# Refining a nanobody against cerato-platanin

A phenylalanine stands out in one loop of cerato-platanin from Boletus, just after a tyrosine and a proline. This aromatic stretch, with nearby strand and helix residues, forms the site for our nanobody. The structures and outcomes below are computed by a structural model, and none has been measured.

Target sequence: MKLLGIAAALSLVTPTVPLYTVLYDTFYDGTQISLSSVACSTGQYGLITQGYNIFGDLPSYPFIGGAPLVEGWNSPYCGTCWNITYTNPQGSTFFVIFTAINTGNQGGFTISFAGMDTLTNGNALRLDGMISASATQISERTCATAAG

Starting nanobody: QVQLVESGGGVVQTGDSLMLSCTVSGHTVSEITVGWFRQTPRKQREFVAAIFRRVDVTIYGNSVKGRFTVSRDNAKNMVYLRMNSLKPEDTAVYFCAVNVQGSPYVRDPESYDYWGQGTQVTVSS

Predicted structure:
């Protein structure tokens, strides 16, 4: 069939990778900021409950921030680990291993400036502080062992 | 080629302070992540501290947090490790290392491309 051949010839299924808006906020670069200031503070899934007090205590700091699946205080997605990967227009890829500690923004992530510097290979300001990146939930052990 | 030279090691007593220096040549220190590691005989190399490129974000290993401070001097192209309240358990060879490729695994020694020769720190009881 001519239509089927054309569709197959174009690889007409163009695979799409779901992309999230990623912003940065220097709030997440603050080592001494109390976890009481974020959604993942107390409660069953909170990080204070797990024995952390400040952002700098977290194993994956400074790669922390807000995630879209964290909908509010004590979300079951608190403390989840994510591979956030950015592919620049030249096709180069960069990633961070990120711990969710707070609500996201408009269905996207908010990360530290250190995280955005890593993802953009130093181009955060040139990109107006906003990128589209993929994000995949991964084992929480990866965030715990990637920790300093 | 990047070269690193540690200095400032020595023999001190429990409770003393010591400052180690890492002199970096062949790269601008503000554009690289610099890590400090330590090693004792029969143990794996342990992460001590790091300072991130382009930002003043610092991170510390759990055994040194609150006692050690890493800092950067861009004018001298150096990184420092100030060690306070030293304990016998801090006795080790201390290495500085640089991560020029931007790997986010800054606590992993395999993320570091260049290493110094090490400087011995000995803390007497």
């Amino acid at each position: 069939m001519k239509l089927l051949g054309i569709a197959a010839a174009l690889s007409l299924v163009t695979p799409t990778v779901p992309l999230y808006t990623v912003l940065y906020d220097t709030f997440y670069d603050g080592t001494q900021i109390s976890l009481s200031s974020v959604a993942c503070s107390t409660g069953q899934y909170g990080l204070i409950t797990q024995g952390y007090n400040i952002f700098g205590d977290l194993p994956s700091y400074p790669f922390i921030g807000g995630a879209p699946l964290v909908e509010g205080w004590n979300s079951p997605y608190c403390g989840t680990c994510w591979n956030i990967t950015y592919t620049n227009p030249q096709g180069s890829t960069f990633f961070v291993i990120f711990t969710a500690i707070n609500t996201g923004n408009q269905g996207g992530f908010t990360i530290s400036f250190a995280g955005m510097d890593t993802l953009t290979n130093g181009n955060a300001l040139r990109l107006d502080g906003m990128i589209s990146a993929s994000a995949t939930q991964i084992s929480e052990r990866t965030c715990a062992t990637a920790a300093g | 080629q990047v070269q690193l030279v540690e200095s400032g090691g020595g023999v001190v007593q429990t409770g003393d302070s010591l400052m180690l220096s890492c002199t970096v040549s062949g790269h601008t220190v503000s554009e690289i992540t610099v890590g400090w590691f330590r090693q004792t005989p029969r143990k794996q190399r342990e992460f001590v501290a790091a300072i991130f490129r382009r930002v003043d974000v610092t991170i510390y290993g759990n055994s040194v947090k609150g006692r050690f401070t890493v800092s950067r001097d861009n004018a001298k192209n150096m990184v420092y490790l100030r060690m306070n309240s030293l304990k016998p358990e801090d006795t080790a060879v201390y290495f500085c290392a640089v991560n020029v490729q931007g790997s986010p695994y800054v606590r992993d020694p395999e993320s570091y491309d260049y290493w110094g020769q090490g400087t011995q720190v000995t803390v007497s009881s």

Numbering is sequential along each chain and follows no antibody scheme. At the start, the binder's CDR2 covers target Tyr61, Pro62, Phe63 and Phe113 and forms salt bridges with Asp117. CDR3 reaches target Phe95, Ile97 and the C-terminus. Every swap is in the binder, and each variant is built on and compared with the running best.

## 1. Q101G and P104H

With Q101G and P104H in CDR3, predicted affinity is higher. Pro104 lay against target Phe63 and Phe95; His104 keeps Phe63, reaches Val96 and Ile97, and hydrogen-bonds to the Ile97 backbone. Gly101 grazes target Asn121, and binder Arg54 gains a backbone hydrogen bond to Gly122. Neither swap can take sole credit, and both enter the running best.

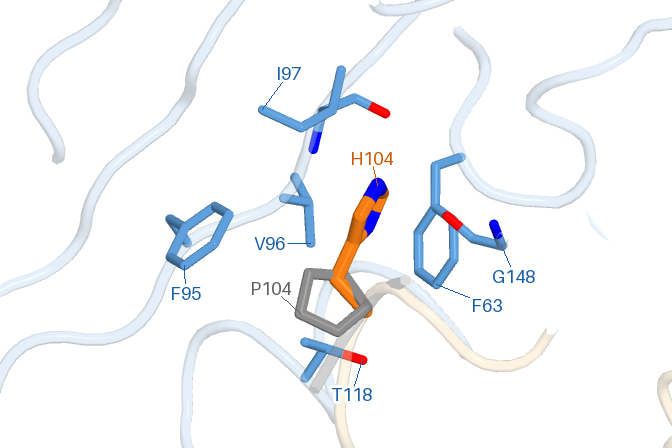
P104H near Phe63, Val96 and Ile97, with the old side chain gray, the new one orange and target residues blue. These views use one predicted model apiece and draw its polar contacts as dashes; the text follows the consensus of the predictions, so the two can differ.

## 2. G102T and V106F

The CDR3 pair G102T and V106F is computed to be strongly unfavorable. Position 102 loses its faint contact with target Thr118, while position 106 trades a light touch on the C-terminus for packing against Phe63. Binder Arg54 loses its hydrogen bond to Gly122. A new aromatic contact need not mean a better design.

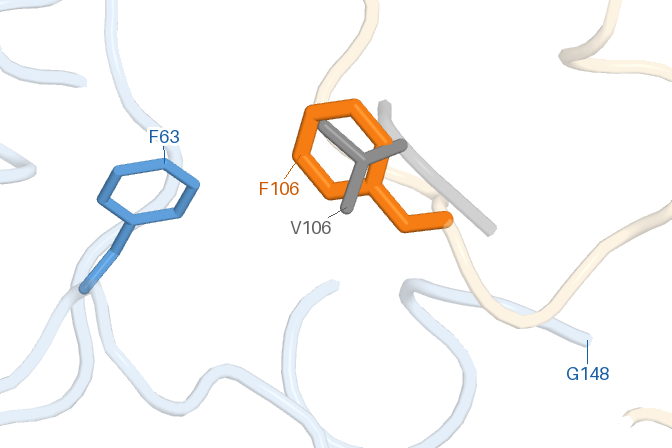
V106F with target Phe63 and Gly148.

## 3. I32L and V106F

Combining I32L in CDR1 with V106F is predicted to be very harmful, and the model cannot place the binder reliably. Ile32 had no lasting target contact. Both Phe106 variants fare badly, suggesting that the ring is too bulky here, though it is never tested alone.

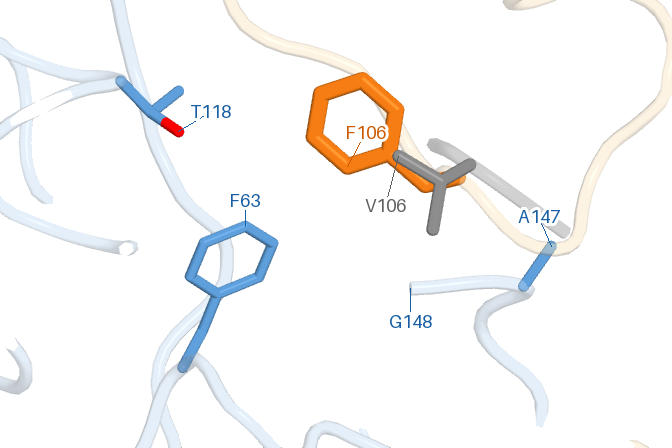
V106F near target Phe63, Ala147 and Gly148.

## 4. G102T and D108Q

The variant with G102T and D108Q in CDR3 is predicted to bind more weakly. Thr102 only brushes target Thr118, as glycine did, and position 108 stays at the fringe of the C-terminus. The hydrogen bond from binder Arg54 to Gly122 disappears again, which may contribute.

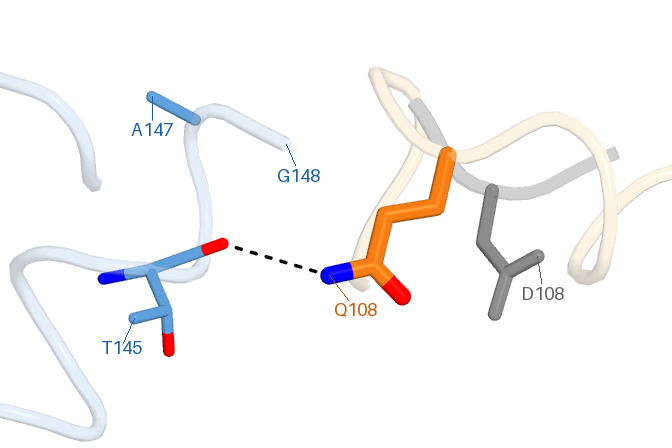
D108Q with target Thr145, Ala147 and Gly148.

## 5. F52K and V55D

After F52K and V55D in CDR2, predicted affinity is far lower, with no dependable binding arrangement. Phe52 rested on target Pro62, Phe63 and Ala114, and Val55 on Phe113. Charged groups are costly to strip of water, so these nonpolar surfaces probably suit them poorly.

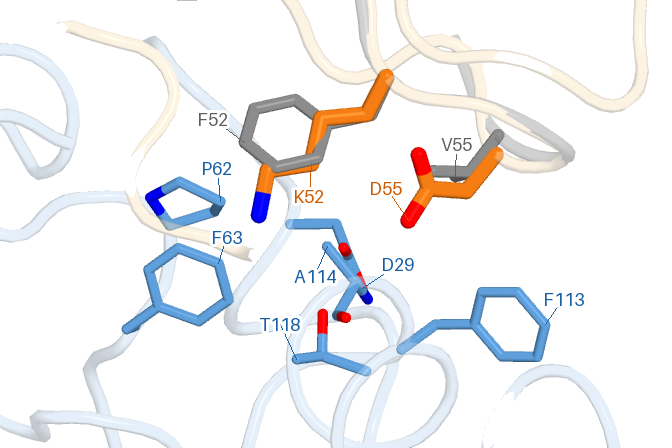
F52K and V55D laid onto the earlier design's pose, near target Pro62, Phe63 and Phe113.

## 6. T33L

T33L in CDR1 is computed to be unfavorable. Neither side chain touches the target consistently, yet binder Arg54 lets go of Gly122 and His104 leaves Phe63. The effect is presumably indirect, perhaps through loop shape.

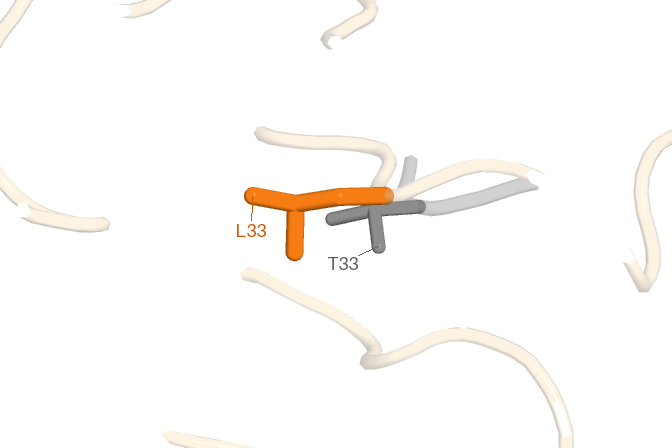
T33L, with no target residue close enough to draw.

## 7. Y105G and R107K

Together, Y105G and R107K in CDR3 are predicted to be severely harmful, leaving the binder's placement uncertain. Tyr105 covered target Phe95 and Ile97, and Arg107 lay along Ala147 and Gly148. Lysine preserves the charge, but glycine removes a whole ring and loosens the backbone, making it the likelier cause.

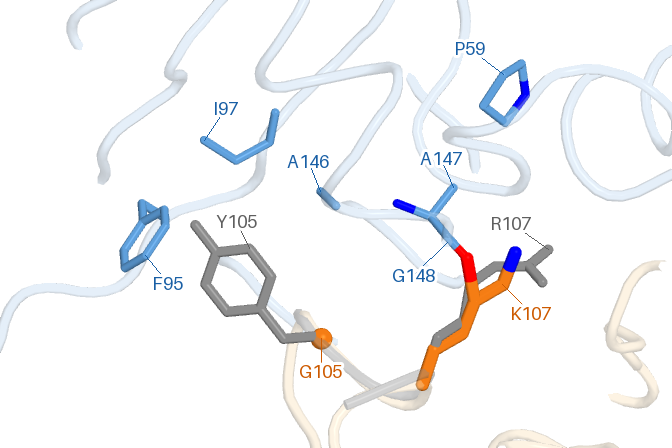
Y105G and R107K near target Phe95, Ile97, Ala147 and Gly148.

## 8. R54L

With R54L in CDR2, predicted affinity is lower. Arg54 formed a salt bridge with target Asp117 and a hydrogen bond to the Gly122 backbone. Leucine can make neither, and settles against Phe113 and Leu125. In this background, the nonpolar packing apparently does not repay the loss.

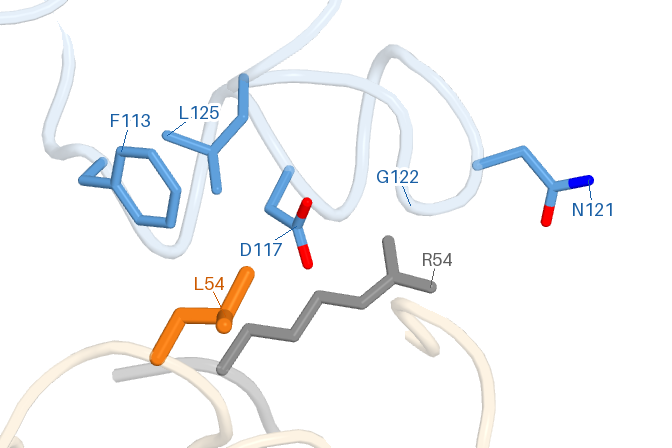
R54L with target Phe113, Asp117, Gly122 and Leu125.

## 9. H104M

The variant carrying H104M in CDR3 is predicted to bind much more tightly. Methionine keeps the contacts with target Phe63, Val96 and Ile97 but gives up histidine's hydrogen bond. Its long, flexible, nonpolar side chain probably fits this hydrophobic patch better. Nearby, the backbone of binder Gly102 gains a hydrogen bond to Thr118. This variant becomes the running best.

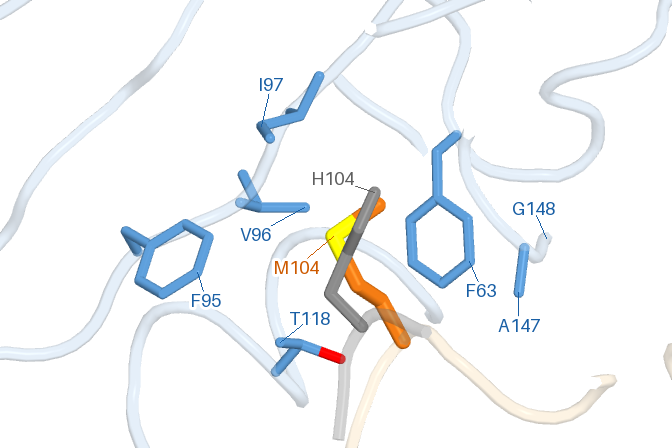
H104M among target Phe63, Val96, Ile97 and Thr118.

## 10. F52Q

F52Q in CDR2 is computed to be highly unfavorable, and no convincing complex emerges. This single swap isolates the ring that lay on target Pro62 and Phe63. Even an uncharged polar side chain seems a poor substitute for that flat, nonpolar face.

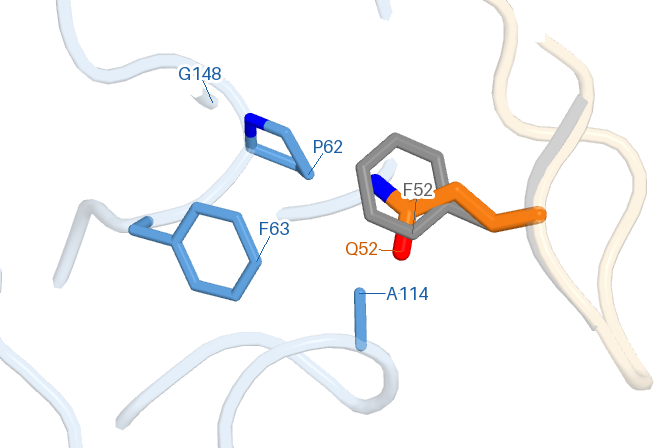
F52Q laid onto the earlier design's pose, beside target Pro62 and Phe63.

## 11. Y105I

Predicted affinity is much lower with Y105I in CDR3. Tyrosine spanned target Phe95, Ala146 and Ala147, whereas isoleucine meets only Ile97. The binder shifts, and the hydrogen bond from its Gly102 to Thr118 is lost. Hydrophobicity alone appears insufficient here; the ring's breadth may matter.

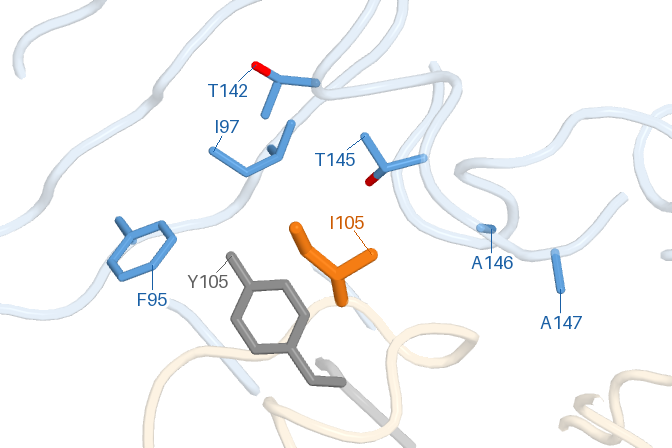
Y105I with target Phe95, Ile97, Ala146 and Ala147.

## 12. M104A

M104A is predicted to be very harmful. Alanine touches target Phe95 but loses Phe63, Val96 and Ile97. A methyl group is probably too short to fill the space that methionine occupied.

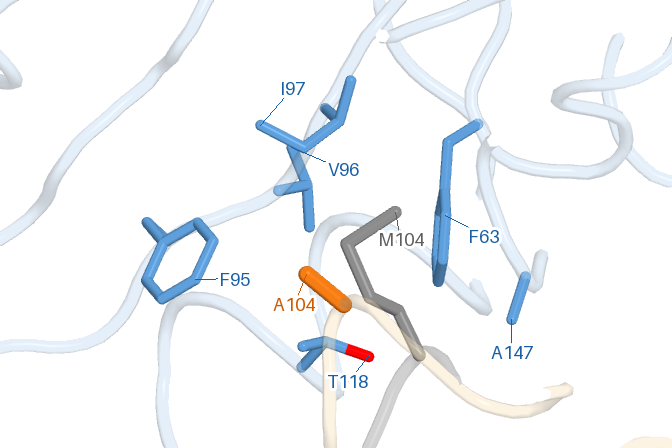
M104A near target Phe63, Phe95, Val96 and Ile97.

## 13. G101T

G101T is predicted to be harmless, leaving the design about level. Threonine skims target Asn121 just as glycine did, so this peripheral CDR3 position seems to tolerate either. The running best keeps glycine.

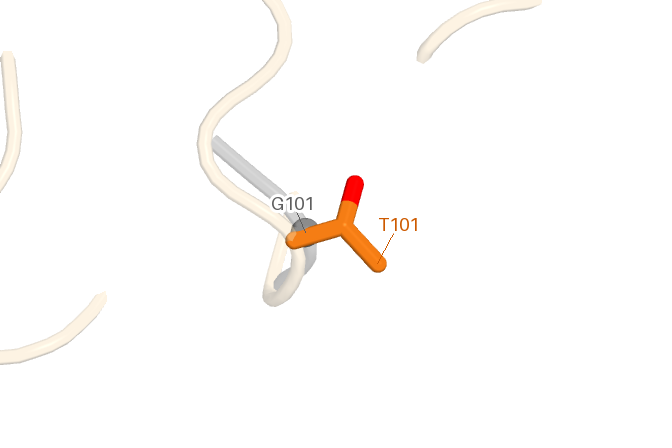
G101T, with no target residue near enough to show.

## 14. V55M

The V55M variant is predicted to bind more weakly. In CDR2, methionine retains valine's contacts with target Asp29 and Phe113 and adds Thr26, while binder Tyr105 comes away from Phe95. The extra length may disturb the fit, though the contacts offer no clear explanation.

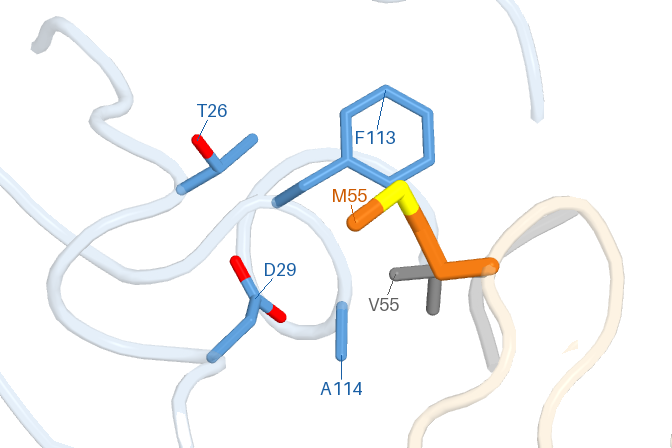
V55M with target Thr26, Asp29 and Phe113.

## 15. I59F and M104I

Pairing I59F in CDR2 with M104I is computed to be strongly unfavorable, and the model finds no trustworthy placement. Ile59 touched target Tyr61 and Gly148, and Met104 covered the hydrophobic patch. Both replacements are nonpolar, so shape is a plausible problem at either position.

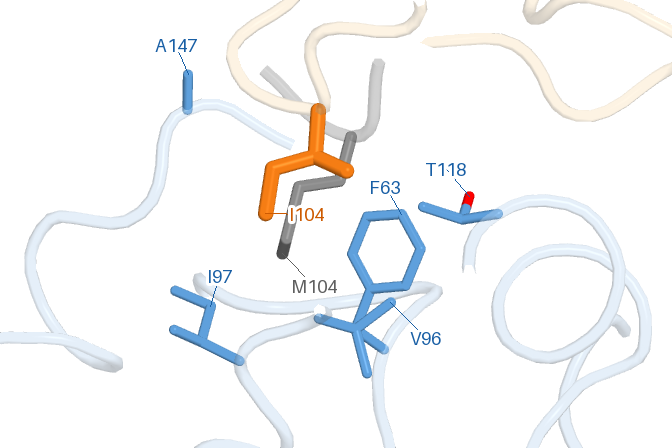
M104I near target Phe63, Val96 and Ile97.

## 16. M104A and Y105G

With M104A and Y105G, predicted affinity is far lower and the complex is poorly defined. The swaps remove the side chains covering target Phe63, Phe95, Val96 and Ile97. This agrees with the losses from changing either position alone in variants 11 and 12.

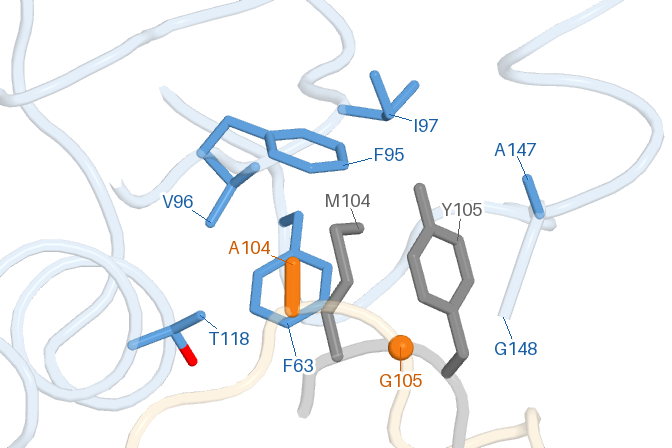
M104A and Y105G near target Phe63, Phe95, Val96 and Ile97.

## 17. R54L and G102T

R54L together with G102T is predicted to be helpful. Leu54 keeps contact with target Phe113 but surrenders the salt bridge to Asp117 and the hydrogen bond to Gly122. Thr102 preserves the backbone hydrogen bond to Thr118 and adds packing against Asp117 and Asn121, while binder Arg53 still pairs with Asp117. Both swaps enter the running best.

Each appeared earlier in poorer variants, but never together or alongside Met104. Threonine may compensate for the departing arginine, or Met104 may position the loop to receive it; these variants cannot separate the two explanations.

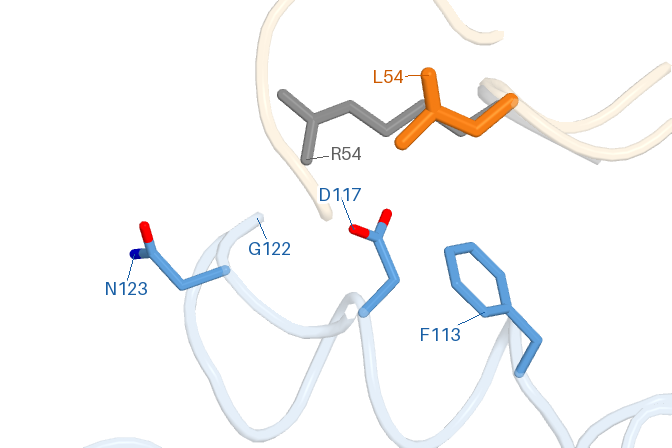
R54L with target Phe113, Asp117 and Gly122.

## 18. F52V and V57K

The CDR2 swaps F52V and V57K are computed to be highly unfavorable, with no reliable docking. Valine shrinks the cover over target Pro62 and Phe63. Lysine brings a long, charged chain to where Val57 nestled against Asp29, Tyr61 and Pro62. Either could be responsible, and the nearby aspartate evidently does not rescue the pair.

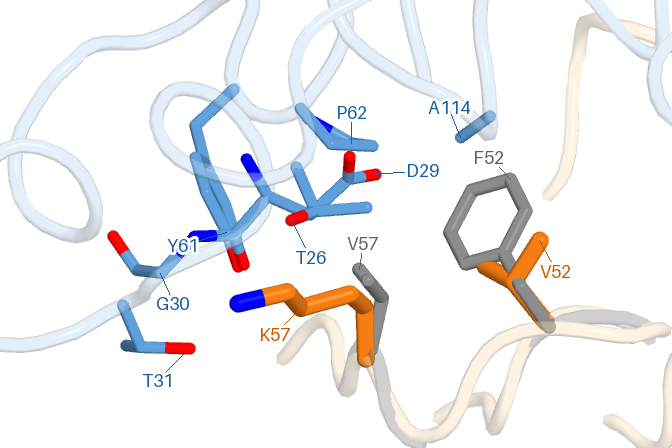
F52V and V57K laid onto the earlier design's pose, near target Asp29, Tyr61 and Pro62.

## The final design

Variant 17 is the overall best, carrying R54L, Q101G, G102T and P104M. Its predicted affinity is far higher than the starting design's, and its interface is modelled with confidence.

Final nanobody: QVQLVESGGGVVQTGDSLMLSCTVSGHTVSEITVGWFRQTPRKQREFVAAIFRLVDVTIYGNSVKGRFTVSRDNAKNMVYLRMNSLKPEDTAVYFCAVNVGTSMYVRDPESYDYWGQGTQVTVSS

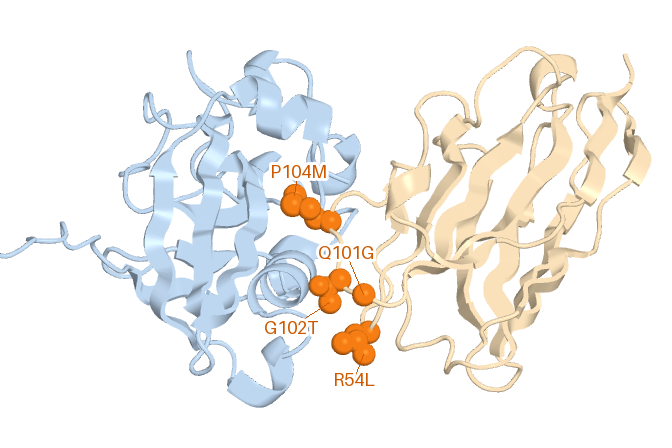
The final complex, with the target pale blue, the binder pale orange and the changed side chains as orange spheres.

## What this target wants

The predictions favor well-fitted nonpolar side chains around target Phe63. These include an aromatic ring at binder position 52 over Pro62 and Phe63, and a long, flexible methionine at 104 against Phe63, Val96 and Ile97. They also favor tyrosine at 105 near the C-terminus and compact valine at 55 beside Phe113. Binder Val57 and Ile59 cover target Tyr61, though neither is varied alone.

At the polar edge, binder Arg53 retains its salt bridge with target Asp117. Leu54 and Thr102 are favored as a pair in the presence of Met104, while position 101 accepts glycine or threonine.

The predictions argue against polar residues at 52, shrinking 104 or 105, lengthening 55, leucine at 33 and, less certainly, a bulky ring at 106 or charges at 55 and 57.